Substitutions in a minibinder against a beta/gamma crystallin domain protein

A tryptophan on one of the target's strands offered its broad aromatic ring to two helices of a 90-residue minibinder. The target was a Streptomyces killer toxin-like beta/gamma crystallin domain-containing protein from Micromonospora. All structures and binding effects described here came from computational prediction, not laboratory measurement.

Target sequence: MGVNAILKKAAIGVAAAATLTAGTVVATAGPAAAAMGQGRVQLCSQGNYWSYLEYTGTYLSSYRVAPGSCGKWDIPAGTYQIEVRGMFNTSSSTFWMGSFAASASSNPGWKVYTRGTTANGGQDAWWYATQS

Starting binder: QVVRESRNTPESYQRHIEENERFAARVEEAGIENEDAREYRALIEELQELLAEIREASGAEALALKREFKDVAEEADDKLDILYRQIQAQ

A model of the two together, with the target as the first chain:
Amino acid sequence: MGVNAILKKAAIGVAAAATLTAGTVVATAGPAAAAMGQGRVQLCSQGNYWSYLEYTGTYLSSYRVAPGSCGKWDIPAGTYQIEVRGMFNTSSSTFWMGSFAASASSNPGWKVYTRGTTANGGQDAWWYATQS
Amino acid sequence: QVVRESRNTPESYQRHIEENERFAARVEEAGIENEDAREYRALIEELQELLAEIREASGAEALALKREFKDVAEEADDKLDILYRQIQAQ
């Protein structure tokens, strides 16, 4: 167990960093203050955990976004609300953080920021969202 | 417009309840009157009661009530997904 944990730590740390590039390919023309375009959503993971969105009204979810990264996508057609979810760091479990009304007609779109930590069964995690 | 903190504040809980009340009105508008719809409205009532208790509580009691609010809110969100699929099926 101890030897496996040491080897796991060294090997796993390098591989995990590579998975974010697809979900964080962001247009570089960022006027940082610009509102999200109609029907778009940005998720920035600013806590110590991966987070993602689920789209109520569809069977779809977003790519997972690693701590310190952002992703942007269209809100799928048929979406009635966006659910915010986090992923625990020590298991494959996820946790619901809340939801808010949003759709492909949201204008401007939404910027969502997840914060905090996975402590206390995810109760120390939180988020906020802006539509400007 | 900024949706401020979505956890552990009475204001965020109130906004969540209001969103669910708006959806319950859409369920009624769609003419859906089944067990799922009744259970959903009961969950909203539970959230309203929990929020009233949260506003008067402090310390460990408030923390426990907020945990319960989140559990009930997640259950309400699951029911909302079921009902929305029923609306889409019409």

That tryptophan, W96, met binder H16 on helix 1 and K70, A73 and E74 on helix 3. The binder's N-terminal strand paired with the target backbone at W127 and A129. Each step altered the working design, meaning the best sequence so far.

Step 1 combined K70F and D77W on helix 3, and the variant was predicted to be a weaker binder than the starting design. Binder K70 had rested on target W96, while D77 had hydrogen-bonded to target Q81, W96 and S99. No reliable binding arrangement emerged with the two bulky rings, and neither could be blamed alone. Both were dropped.

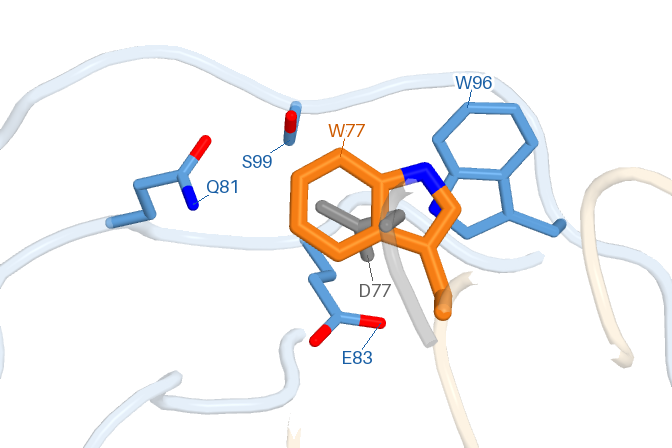
Binder D77W is shown with target Q81, E83, W96 and S99, with the old side chain gray, the new one orange and the target residues blue. In every panel, a dashed line is a polar contact in that particular model; the description keeps to bonds found in a majority of the models.

In step 2, once H16Q was made on helix 1, the binder was expected to grip the target far more tightly. Histidine had simply leaned on target W96. Glutamine kept that contact and added hydrogen bonds to the backbone and side chain of target S99, suggesting that its flexible amide reached partners the ring could not. Binder E5 also gained contact with target Y128. H16Q entered the working design.

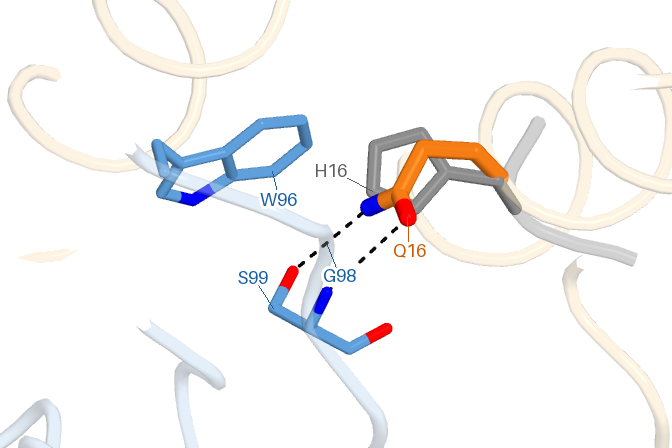
Binder H16Q is shown with target W96, G98 and S99.

Step 3 introduced V2K into the N-terminal loop, which sharply lowered the predicted affinity. Valine had only grazed target A129, T130 and Q131, whereas lysine formed a backbone hydrogen bond with Q131. That apparent gain did not explain the result, and valine stayed.

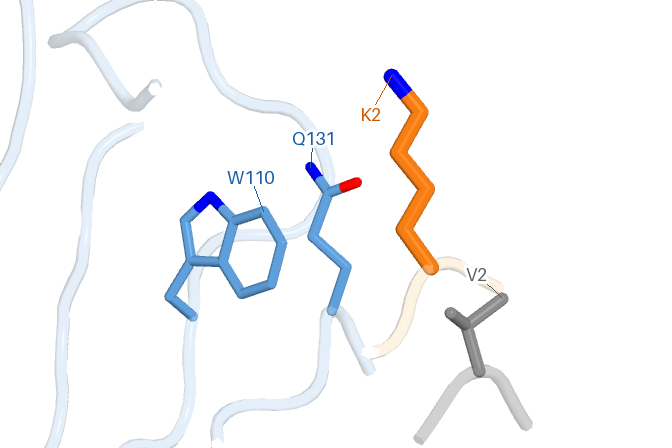
Binder V2K is shown with target W110 and Q131.

In step 4, K70R and E74R on helix 3 were modelled to make a much looser binder. Binder R70 added hydrogen bonds to the backbone of target G122 and A125. Position 74, however, exchanged a salt bridge with target R85 for a close approach of positive charges, and binder Q16 lost its contacts with target W96 and the S99 backbone. Repulsion was a plausible cause, although the substitutions were not separated here. Neither was kept.

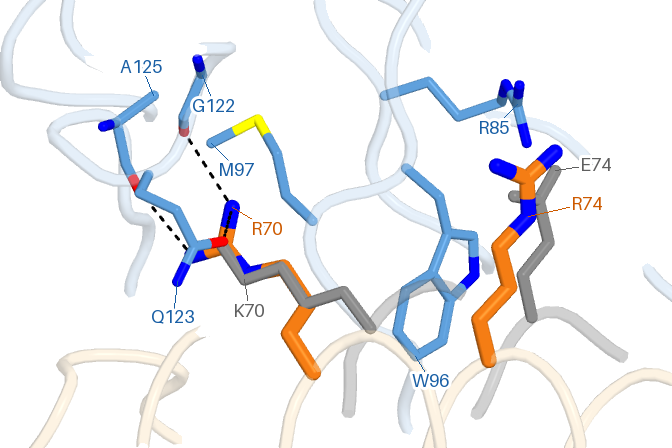
Binder K70R and E74R are shown with target R85, W96, G122, Q123 and A125.

Step 5 tried Q16N, giving a far weaker predicted binder than the working design. Asparagine carries the same amide as glutamine on a chain one carbon shorter. It lost the hydrogen bonds to target S99 and scarcely reached W96, so length apparently mattered as well as chemistry. Binder F23 and L63 also lost target contacts. Glutamine remained.

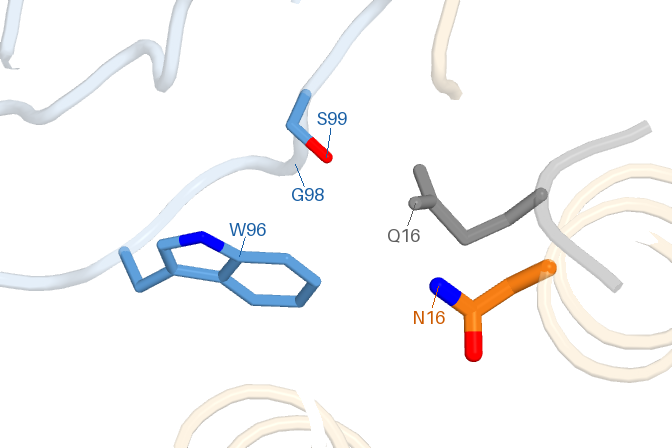
Binder Q16N is shown with target W96, G98 and S99.

With K70M made in step 6, the binder was expected to grip about as tightly as the working design. Lysine had touched target W96 and Q123, while the uncharged methionine lay against W96 and M97. New contacts appeared elsewhere, including a hydrogen bond from binder Y13 to target Q123, but binder Q16 lost its hold on target W96 and S99. Gains and losses may have cancelled, and the working design was unchanged.

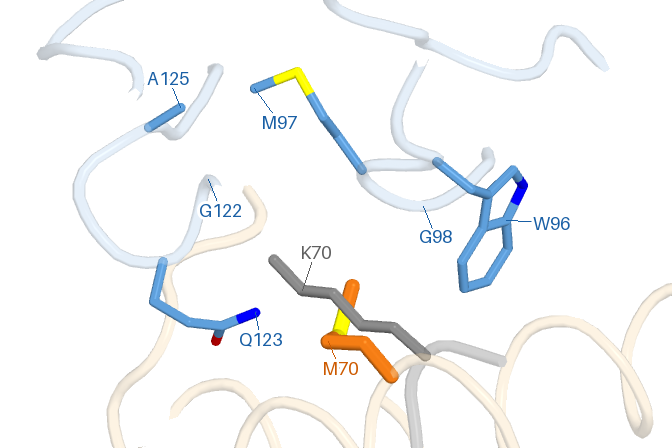
Binder K70M is shown with target W96, M97 and Q123.

In step 7, introducing S6N into the binder's strand raised its predicted affinity. Like serine, asparagine lay against target W127 and paired with its backbone. It also hydrogen-bonded to the backbone of target M97, so the longer polar side chain probably helped by tying the binder to a second target strand. S6N was carried forward with H16Q.

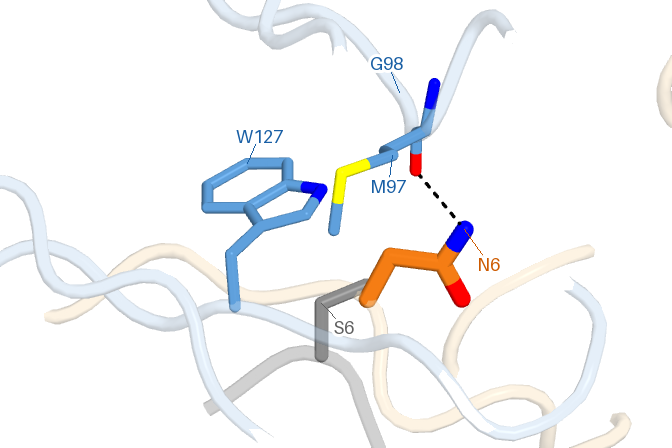
Binder S6N is shown with target M97, G98 and W127.

Step 8 applied V2K to this updated design and was predicted to make it a looser binder. Both valine and lysine touched target Q131 and bonded to its backbone, so local contacts offered no explanation. Farther away, binder R26, D77 and R85 each lost an interaction with the target. The substitution was discarded.

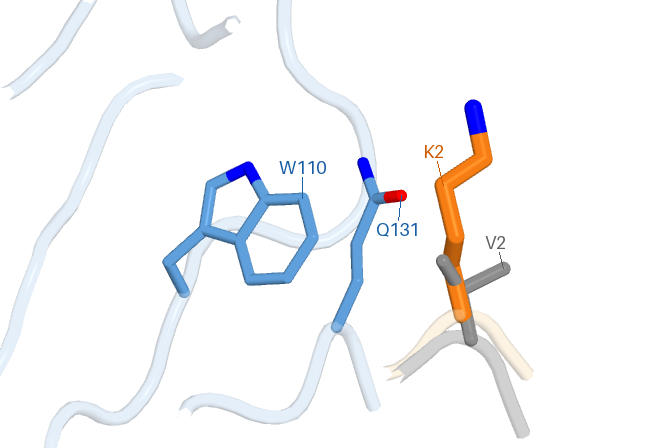
Binder V2K is shown beside target W110 and Q131.

Step 9 tested E74R alone, and this variant was computed to be a much weaker binder. Arginine still lay against target W96, but the salt bridge to target R85 was gone, and binder Q16 again lost part of its hold. With position 70 untouched, the result suggested that the negative charge at 74 mattered in its own right. Glutamate was retained.

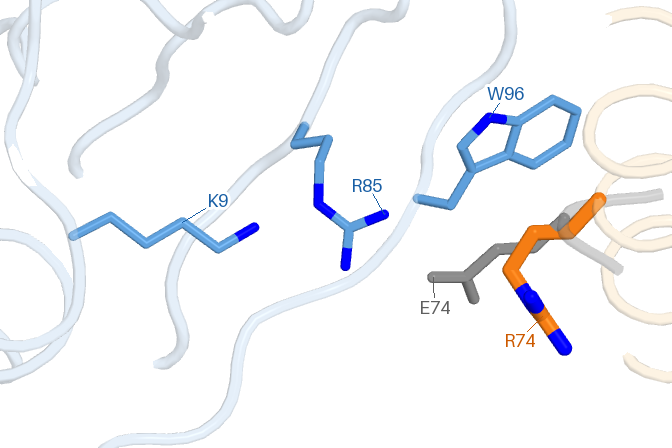
Binder E74R is shown with target K9, R85 and W96.

Once step 10 made R7E, in the loop after the strand, together with E74K, the binder was expected to grip far more loosely. Binder R7 had lain on target W126, and E74 had paired with target R85. The variant could not be placed on the target with confidence. This fitted a penalty for positive charge at 74, though R7E may have contributed. Both were rejected.

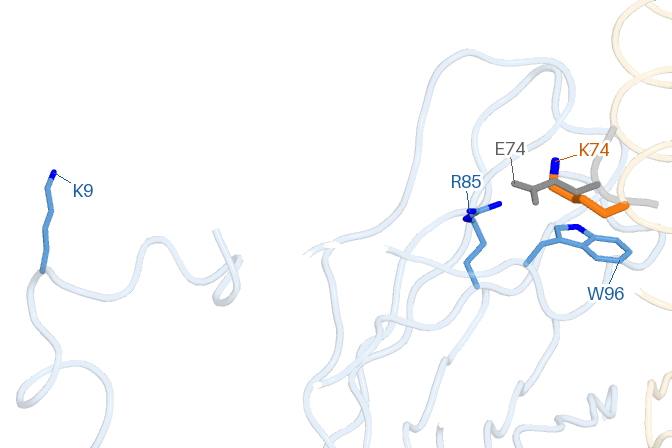
Binder E74K is shown with target K9, R85 and W96.

Introducing R7F in step 11 greatly lowered the modelled affinity. Phenylalanine kept arginine's contact with target W126 and added one with Y128, while the distant binder R85 lost its hydrogen bond to the backbone of target T58. These changes did not readily explain so large a decline. Arginine stayed.

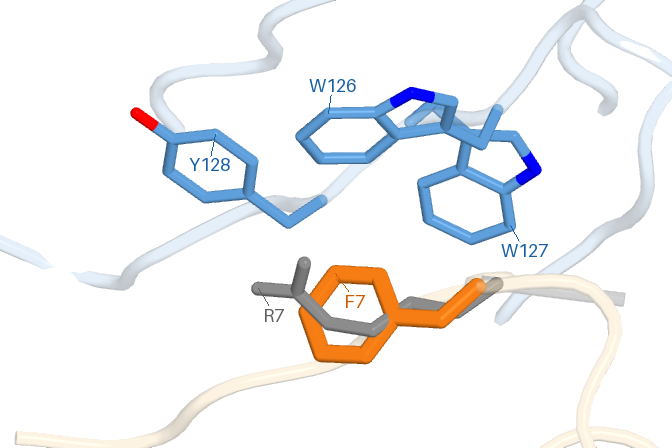
Binder R7F is shown with target W126, W127 and Y128.

In step 12, R26F on helix 1 made for a looser predicted binder. Arginine had rested against target Y80, but phenylalanine found no consistent partner. A long, flexible chain could apparently reach that tyrosine where a rigid ring could not, and R26 was kept.

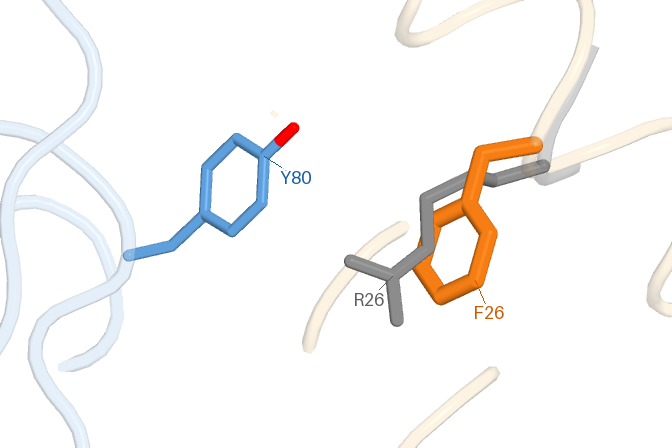
Binder R26F is shown with target Y80.

Step 13 paired R4F in the strand with E74R, yielding a variant predicted to bind far more weakly. Binder R4 had lain against target F100, W110 and W127 and paired with the A129 backbone, while E74 had supplied the salt bridge. No dependable complex emerged. Because E74R alone had already been very costly, the effect of R4F remained unknown. Neither went forward.

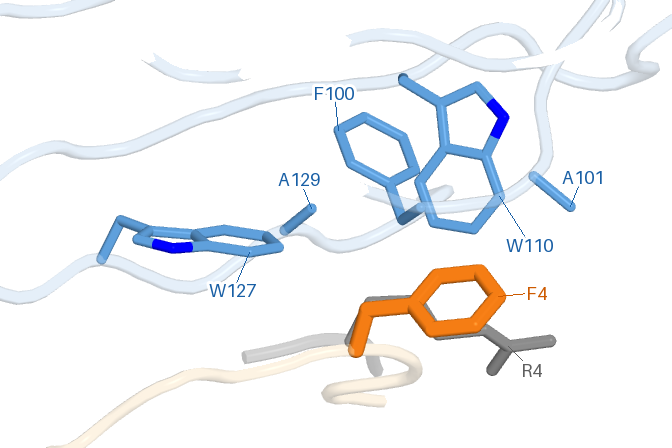
Binder R4F is shown with target F100, W110, W127 and A129.

After step 14 made E19V on helix 1 and L63A on helix 3, the expected grip was much looser. Position 19 went from brushing target A101 to brushing Q81. Leucine at 63 had fitted against target N120 and Q123, and the small alanine held neither. Losing that packing was a plausible cause, but it was not isolated. The pair was dropped.

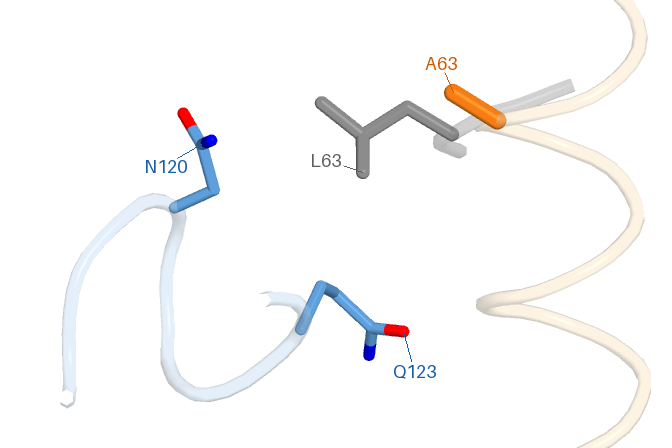
Binder L63A is shown with target N120 and Q123.

Step 15 introduced D81P into helix 3, steeply lowering the computed affinity. Aspartate had touched target T56 and hydrogen-bonded to the G57 backbone, whereas proline only skimmed T56 and Y80. Proline lacks the backbone NH that a helix relies on, so distortion may explain why binder Q16, on another helix, also lost target W96 and S99. Aspartate remained.

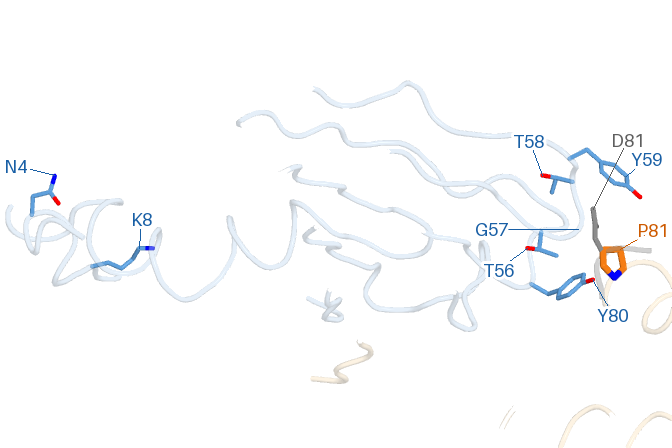
Binder D81P is shown with target T56, G57, T58, Y59 and Y80.

In step 16, E19L and K70M together were predicted to make a tighter binder. Glutamate at 19 had hardly met target A101, but leucine settled against target F100, a natural partner for a hydrophobic side chain. Methionine again exchanged target Q123 for M97 while staying on W96, and this time binder Q16 kept its contacts. Binder N8 and Y13 gained hydrogen bonds to target Q123, although binder D77 lost its bond to W96. K70M alone had been neutral in an earlier design, but E19L was never tried alone, so the credit belonged to the pair. Both were adopted.

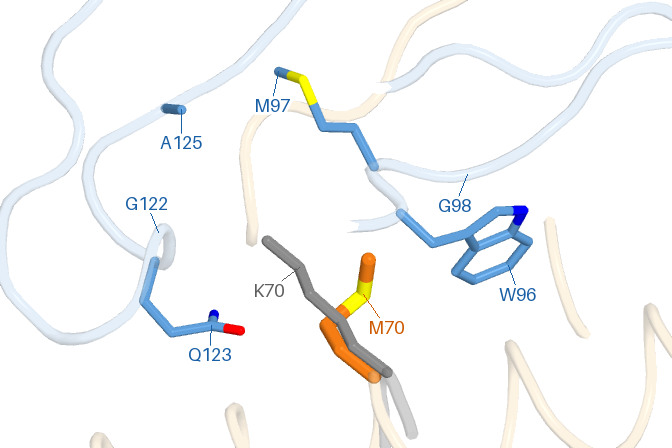
Binder K70M is shown beside target W96, M97 and Q123.

Step 17 combined F23V and R26W on helix 1, and the variant was modelled as a far weaker binder. Both original residues had leaned on target Y80. Valine made no lasting contact, tryptophan merely grazed target I6, and the binder shifted on the target, losing interactions at its own N8 and Q16. The original packing around Y80 may have helped hold helix 1 in place. Neither substitution was kept.

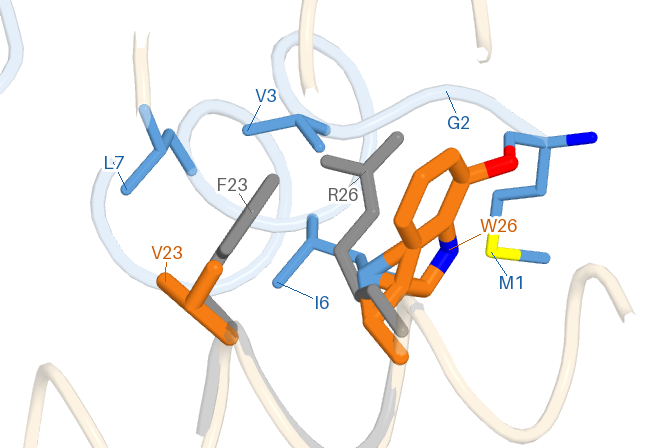
Binder F23V and R26W are shown with target M1, G2, V3, I6 and L7, with the old binder laid onto the new pose.

The best design overall came from step 16. It carried S6N, H16Q, E19L and K70M, and was predicted to bind far better than the starting design, with a confidently modelled interface.

Final binder: QVVRENRNTPESYQRQIELNERFAARVEEAGIENEDAREYRALIEELQELLAEIREASGAEALALKREFMDVAEEADDKLDILYRQIQAQ

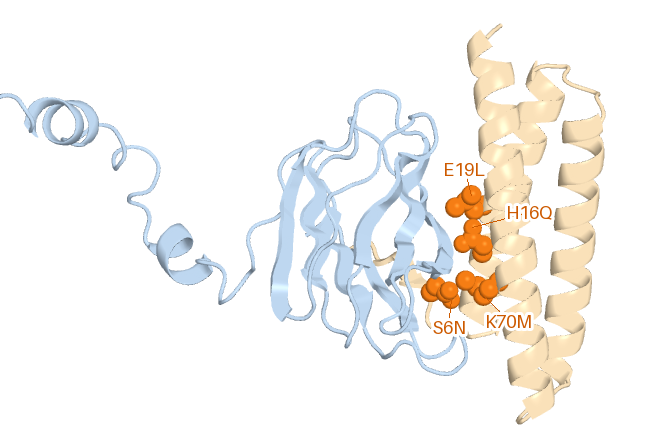
The whole final complex is shown with the target pale blue, the binder pale orange and the side chains that differ from the start as orange spheres.

Taken together, the predictions favored a binder that surrounded target W96 and satisfied the polar groups beside it. On the binder, that meant glutamine at 16, long enough to bond to target S99, and glutamate at 74, opposite target R85. They favored a strand paired with target W127 and A129, carrying asparagine at 6 to reach the backbone of target M97. Hydrophobic leucine at 19 and methionine at 70 were favored together, the first against target F100 and the second against W96 and M97.

The predictions also favored keeping binder V2, R7 and D81, along with R26 against target Y80. Support for keeping binder F23, L63 and D77 came only from paired substitutions. The changes they argued against were positive charge at binder position 74, lysine at 2, a shorter amide at 16, proline at 81, and aromatic replacements at 7 or 26, even with target rings close by.